Biochemist: A phenylalanine on the target, the chaperone modulator CbpM from Oxalobacteraceae, sits among several side chains of our nanobody binder.

The target sequence is MEIEDAIESGQSGICTIEEIAKASGLSLAEVQALVDFGLLVPLDELIEPARFHKDYVRTAVVARRLRDDFELDARGVAVALMLMQRIDALEEELRTRR

The starting nanobody, numbered sequentially rather than by an antibody scheme, is EVQLVESGGGLVQPGGSLRLSCAASGGTSSASYMGWFRQAPGKEREFVAAIFPAVGATAYADSVKGRFTISADNSKNTAYLQMNSLKPEDTAVYYCAKTSLWRGEDWGQGTLVTVSS

Structural biologist: That is target F70, on a mostly helical surface. These structures and outcomes are all computed predictions, with no binding measurements behind them. Each mutant is built on and compared with the template, the best binder so far.

Biochemist: Following Y33H and G104R, how does the binder compare with the template?

Structural biologist: In CDR1, Y33 lies against target L66, D69 and F70 and hydrogen-bonds to D69 and the backbone of R65 and L66. G104 in CDR3 grazes target R58 and V62. The mutant is predicted to bind far worse. It has no reliable pose, so the cause is unclear.

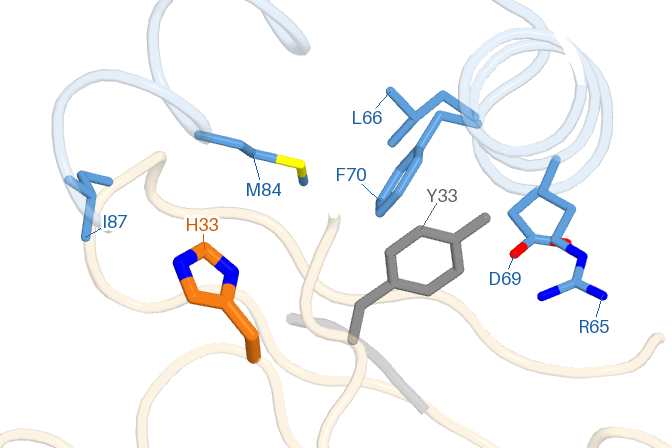
Y33H near target R65, L66, D69 and F70, with the old side chain gray, the new one orange and target residues blue. Here and below, any dashes link polar atoms that lie close in one sampled model; a bond that most other predictions lack is treated as absent in the text.

Biochemist: What's the effect of A31P with L101Q?

Structural biologist: A31 in CDR1 rests on target M84 and I87, and L101 in CDR3 on T59, V62, M84 and Q85. The predicted effect is strongly negative, with no dependable placement. Proline may distort its loop, or glutamine may be too polar for that patch.

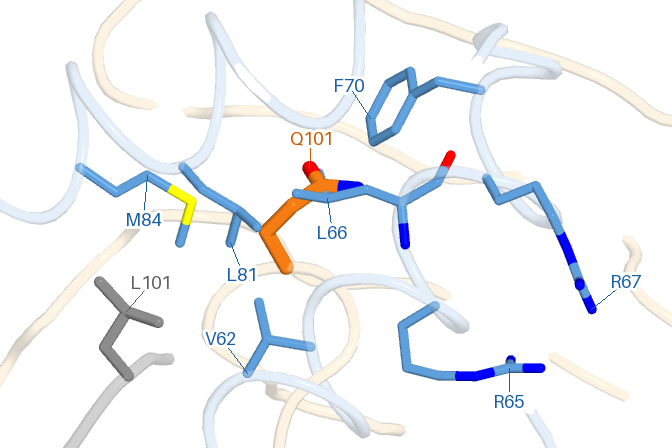
L101Q laid onto the template's pose, near target V62, L81 and M84.

Biochemist: Is binding gained or reduced with A50K and L101I?

Structural biologist: A50 in CDR2 touches target F70, while L101 meets the patch around target V62 and M84. Predicted binding is greatly reduced, and the pose is uncertain. A long, charged lysine may fit poorly against the aromatic ring, though isoleucine could contribute.

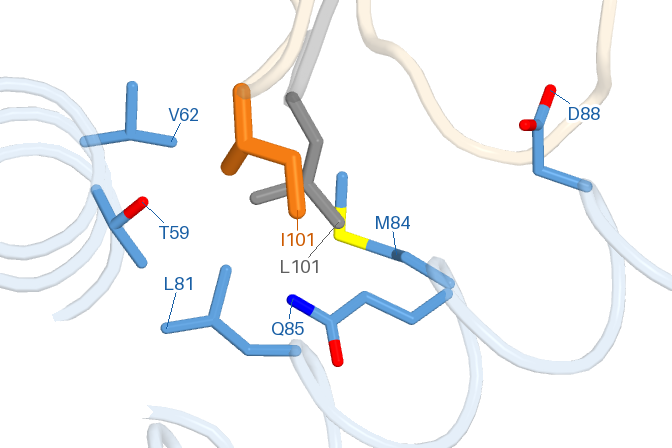
L101I among target T59, V62, M84 and Q85.

Biochemist: Does the F52Y, T99S mutant gain or lose affinity?

Structural biologist: F52 in CDR2 contacts target F70 and M84, and T99 in CDR3 contacts V62 and R65. The mutant loses much of its predicted affinity. No trustworthy complex emerges, but tyrosine's hydroxyl could be costly to bury among nonpolar groups.

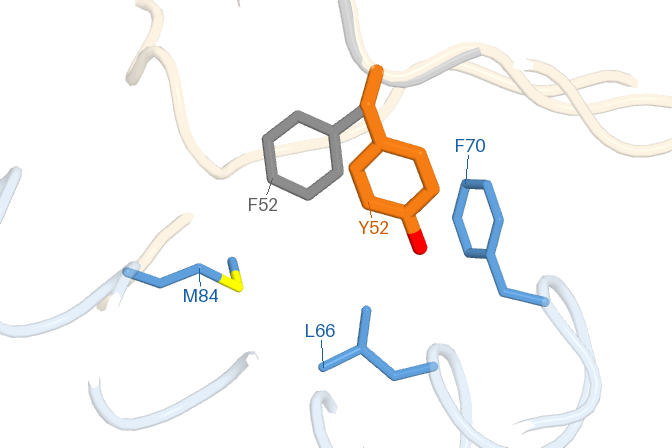
F52Y laid onto the template's pose, beside target L66, F70 and M84.

Biochemist: How does the binder compare after A31Y and Y33Q?

Structural biologist: A31 sits on target M84 and I87, and Y33 on L66, D69 and F70. This mutant is expected to bind far worse, and its placement is unresolved. Tyrosine may crowd alanine's space, while glutamine gives up hydrophobic surface.

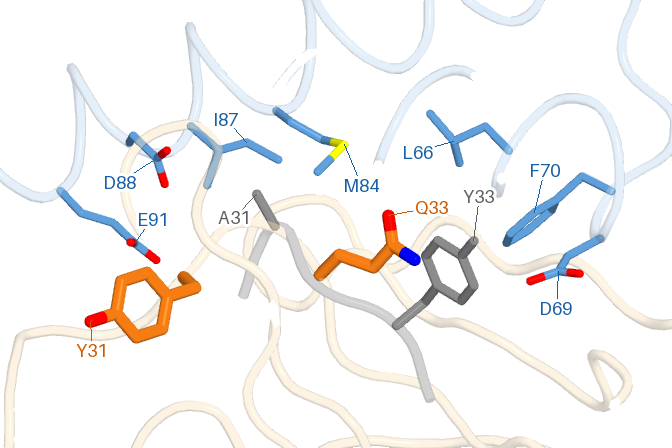
Y33Q and A31Y with target L66, F70, M84 and I87.

Biochemist: What's the effect of S29N with L101I?

Structural biologist: S29 in CDR1 hydrogen-bonds to target D88, and L101 spans target T59, V62, M84 and Q85. The computed effect is negative. N29 keeps the bond. I101 adds a backbone bond to target R58 and, like binder A31, now touches D88, but it leaves T59 and V62. Leucine's shape probably bridges this patch better.

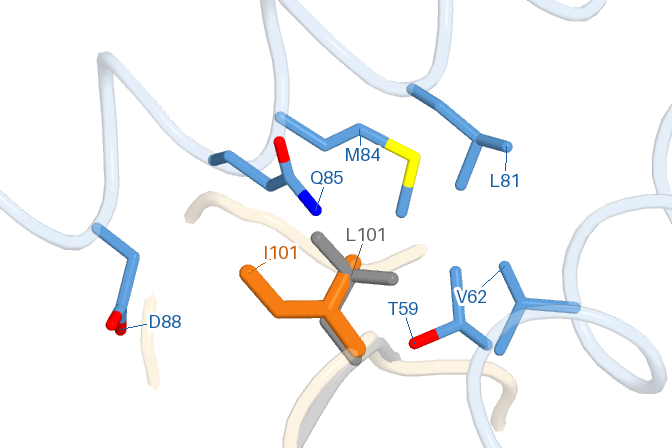
L101I beside target T59, V62, M84, Q85 and D88.

Biochemist: Is binding gained or reduced with Y33I and T99S?

Structural biologist: Y33 has its packing and hydrogen bonds around target L66 and D69, and T99 leans on target V62 and R65. Predicted binding is about unchanged. I33 contacts target L66 and F70, S99 makes only glancing contact, and binder A50 reaches target D69. Tyrosine's hydrogen bonds look dispensable when an aliphatic side chain takes over.

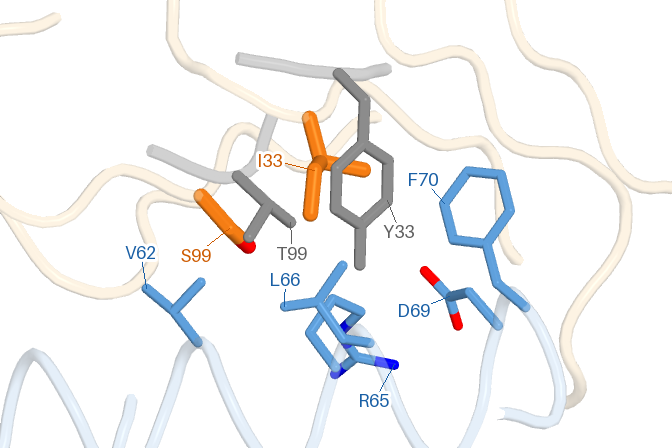
Y33I and T99S with target V62, R65, L66, D69 and F70.

Biochemist: Does A50K with T99S gain or lose affinity?

Structural biologist: A50 adjoins target F70, and T99 adjoins V62 and R65. Modelled affinity falls steeply, with no credible pose. Both mutants carrying A50K fare this way, whereas T99S and L101I each allow a pose elsewhere, so lysine is the likelier cause.

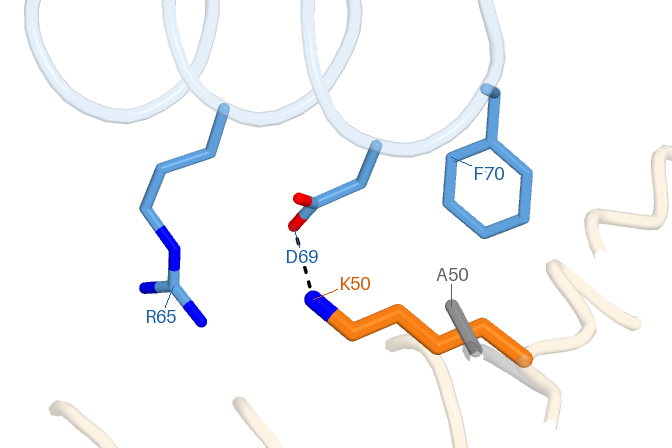
A50K near target R65, D69 and F70.

Biochemist: Following A57W and W102L, how does the binder compare?

Structural biologist: A57 in CDR2 only brushes target F70. W102 in CDR3 lies against target D88, hydrogen-bonds to it, and bonds through its backbone to target R58. The mutant is predicted to bind better and becomes the template. W57 covers target F70 and L72, while L102 scarcely reaches R58 and D88. Added hydrophobic contact may help, as may removing bulk at 102.

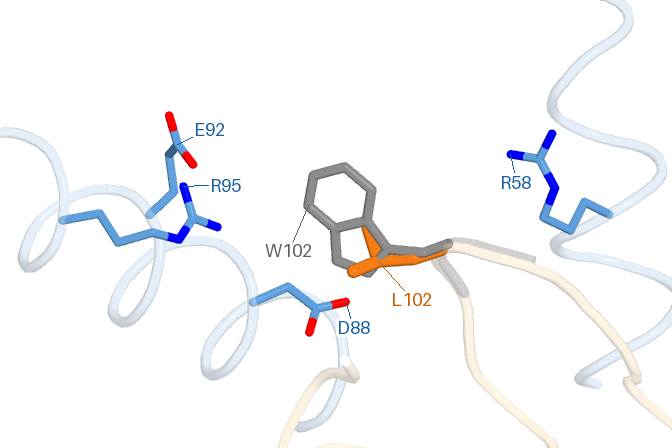
W102L near target R58, D88, E92 and R95.

Biochemist: On that template, what's the effect of Y33L and W57M?

Structural biologist: Y33 still meets target L66, D69 and F70, and W57 meets F70 and L72. The predicted effect is neutral. L33 contacts target R65 and L66, and M57 keeps F70. Binder E105 loses its packing against target R65, but A50 gains target D69 and L102 gains a backbone bond to R58, so the changes may cancel.

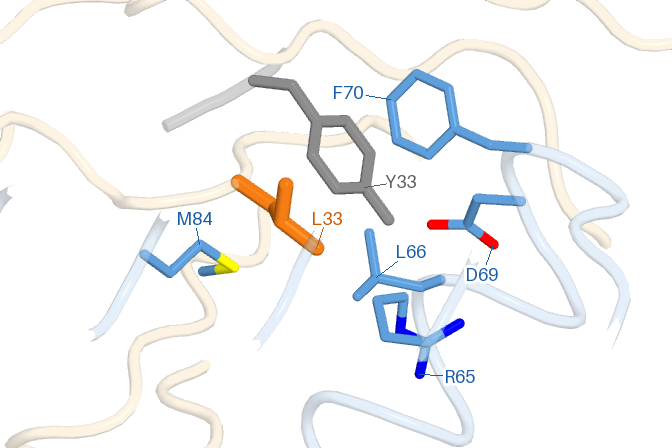
Y33L beside target R65, L66, D69 and F70.

Biochemist: Is binding gained or reduced with Y33F and A59L?

Structural biologist: Y33 hydrogen-bonds to target D69 and the R65 backbone, and A59 in CDR2 touches target F70. Computed binding is reduced. F33 lacks those bonds and extends to target L72, A80 and M84, while L59 moves to L72. Target F70 leaves binder F52 for framework residues F37 and F47. This suggests an unfavorable shift of the interface, which either substitution could cause.

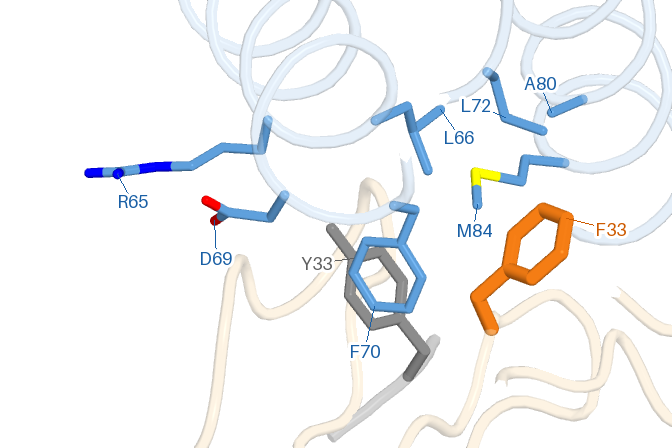
Y33F among target L66, F70, L72, A80 and M84.

Biochemist: Does the S30E, F52P mutant gain or lose affinity?

Structural biologist: S30 in CDR1 hydrogen-bonds to target E91, and F52 rests on target F70 and M84. A large loss of affinity is predicted, with no settled pose. Glutamate may repel E91, and proline removes an aromatic ring while constraining the backbone.

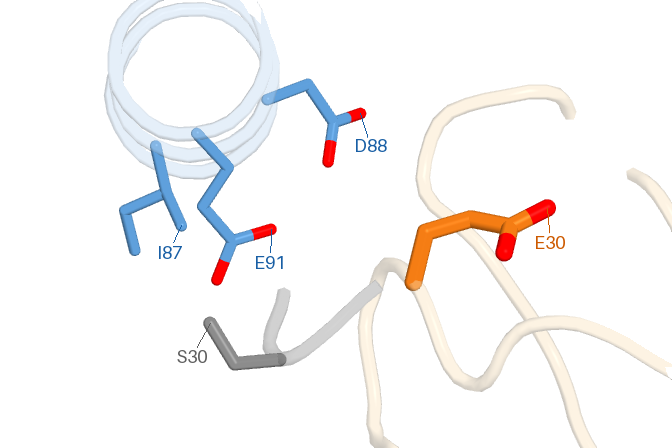
S30E laid onto the template's pose, near target I87, D88 and E91.

Biochemist: How does the binder compare following W57A and L102R?

Structural biologist: W57 covers target F70 and L72, while L102 skims R58 and D88. The mutant is expected to bind comparably, so the template stays. A57 hardly reaches target F70, and binder F52 loses it. R102 makes a backbone bond to target R58 but approaches the like-charged R95. These contacts don't readily explain the tie. It hints that removing W102 matters in the earlier gain.

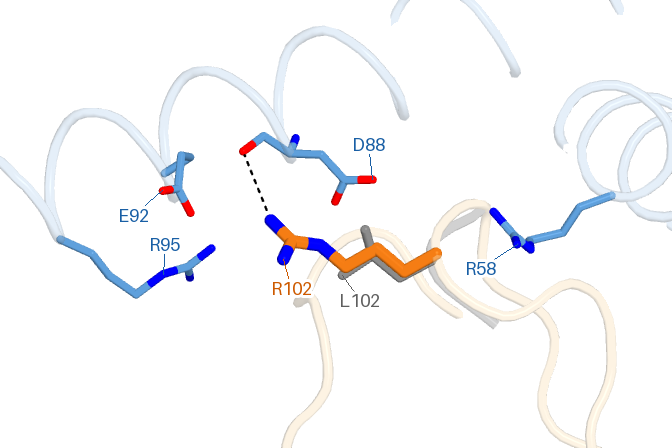
L102R near target R58, D88, E92 and R95.

Biochemist: What's the effect of S29N with Y33I?

Structural biologist: S29 bonds to target D88, and Y33 bonds to target R65 and D69 while lying on L66 and F70. The predicted effect is positive, and both substitutions join the template. I33 nestles against target R65, L66 and F70, and N29 against E91. Binder A31 gains a backbone bond to target D88 and A50 gains D69, although S30 loses its bonds to E91 and E105 its packing on R65. CDR1 may seat better overall, but neither substitution earns the credit alone.

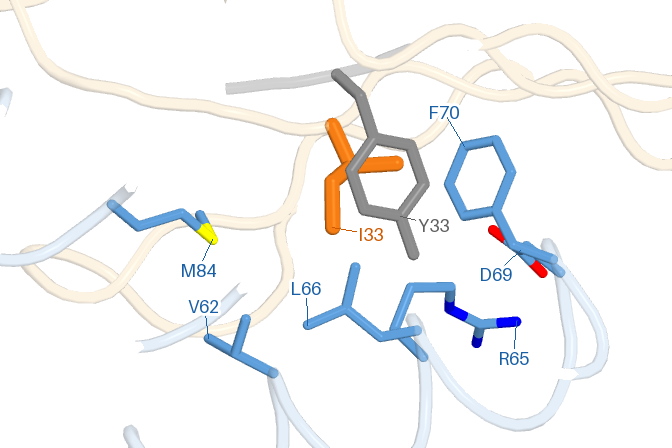
Y33I beside target R65, L66, D69 and F70.

Biochemist: Is binding gained or reduced with I33L and W57S?

Structural biologist: I33 touches target R65, L66 and F70, and W57 now spans target F70, L72 and A80. Modelled binding is reduced. L33 keeps R65 and L66, but it and binder F52 both lose F70, which S57 merely grazes. Uncovering that ring from several sides is the likely cost.

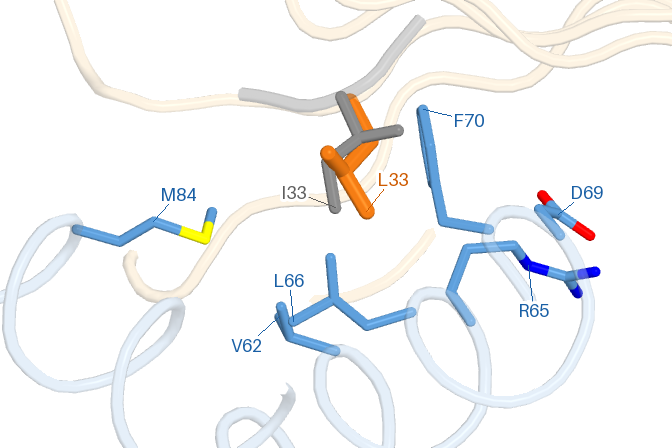
I33L near target R65, L66 and F70.

Biochemist: Does A31S with W57L gain or lose affinity?

Structural biologist: A31 contacts target M84 and I87, with a backbone bond to D88, and W57 covers target F70, L72 and A80. The mutant loses predicted affinity. S31 adds hydrogen bonds to target D88 and the M84 backbone, while L57 retains only F70. The new bonds may not repay the cost of burying a hydroxyl or shrinking the hydrophobic contact.

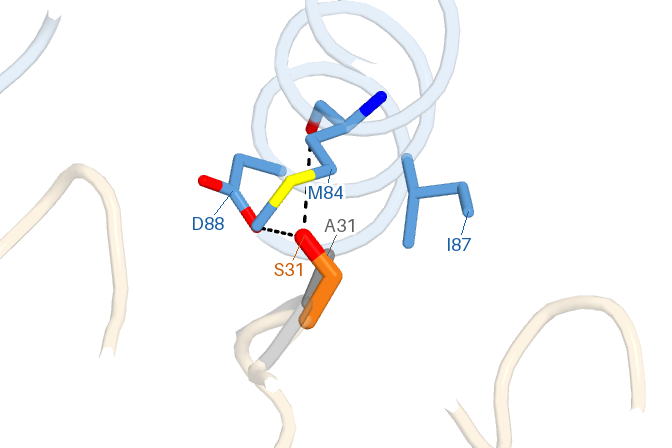
A31S with target M84, I87 and D88.

Biochemist: Following T28A and L102P, how does the binder compare?

Structural biologist: T28 in CDR1 just reaches target R95, and in this template the L102 backbone bonds to target R58. The mutant is predicted to bind far worse. A28 has no consistent contact, P102 loses the R58 bond, and binder A31 loses its bond to target D88. Binder S30 does regain target E91, and L101 picks up L81. An earlier template manages without the R58 bond, so proline may do wider harm by reshaping CDR3.

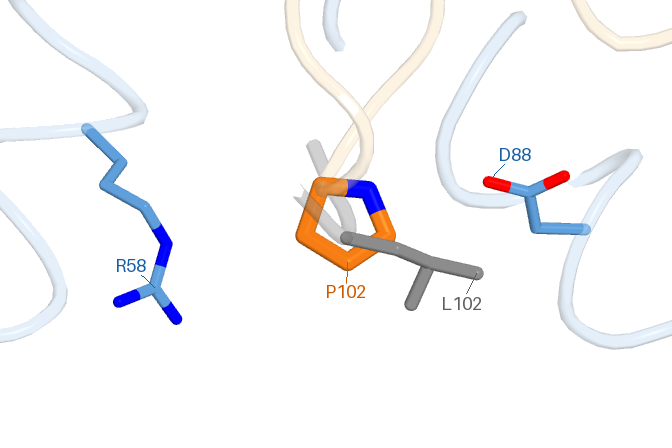
L102P near target R58 and D88.

Biochemist: What's the effect of N29Y with L101E?

Structural biologist: N29 rests on target E91. L101 contacts target T59, V62, M84 and Q85, with a backbone bond to R58. The computed effect is strongly negative, and no convincing complex forms. A carboxylate probably suits this largely nonpolar patch poorly, though tyrosine's bulk may also matter.

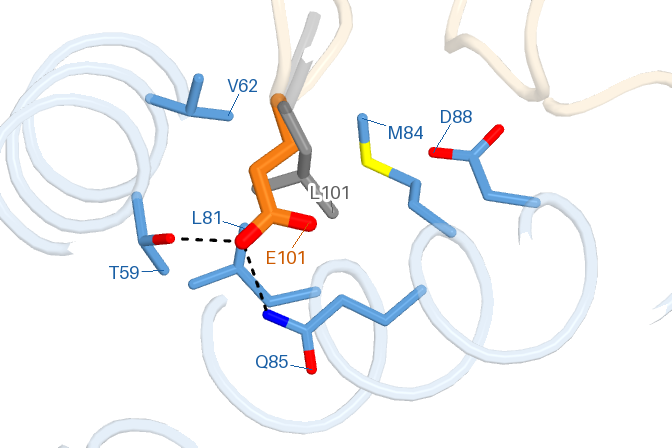
L101E among target T59, V62, M84, Q85 and D88.

Biochemist: Which design is best overall?

Structural biologist: The one carrying S29N, Y33I, A57W and W102L. It is predicted to bind far better than the start, with a confidently modelled interface.

Its sequence is EVQLVESGGGLVQPGGSLRLSCAASGGTNSASIMGWFRQAPGKEREFVAAIFPAVGWTAYADSVKGRFTISADNSKNTAYLQMNSLKPEDTAVYYCAKTSLLRGEDWGQGTLVTVSS

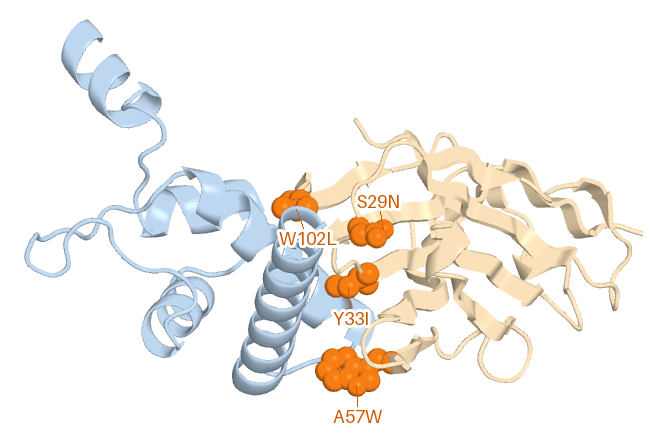
The whole final complex, with the target pale blue, the binder pale orange and side chains that differ from the start as orange spheres.

Biochemist: So what does this target want from a binder?

Structural biologist: The predictions favor a hydrophobic enclosure for target F70, built from binder I33, F52 and W57 with small alanines at 50 and 59. Isoleucine can replace tyrosine at 33 without its hydrogen bonds. Tryptophan at 57 extends the cover to target L72 and A80, although smaller residues hold level in some pairings.

They also favor leucine at binder 101, bridging target V62 and M84, and alanine at 31 against target M84 and I87. Binder 102 contributes through its backbone and accepts leucine or arginine. Among the polar residues, binder N29 meets target E91, and E105, which is never varied, forms salt bridges with target R64 and R65.

Because the substitutions come in pairs, individual blame remains an inference. Still, the predictions disfavor lysine at binder 50, glutamine or glutamate at 101, histidine or glutamine at 33, tyrosine at 31 or 52, proline at 31, 52 or 102, and combinations that strip the cover from target F70.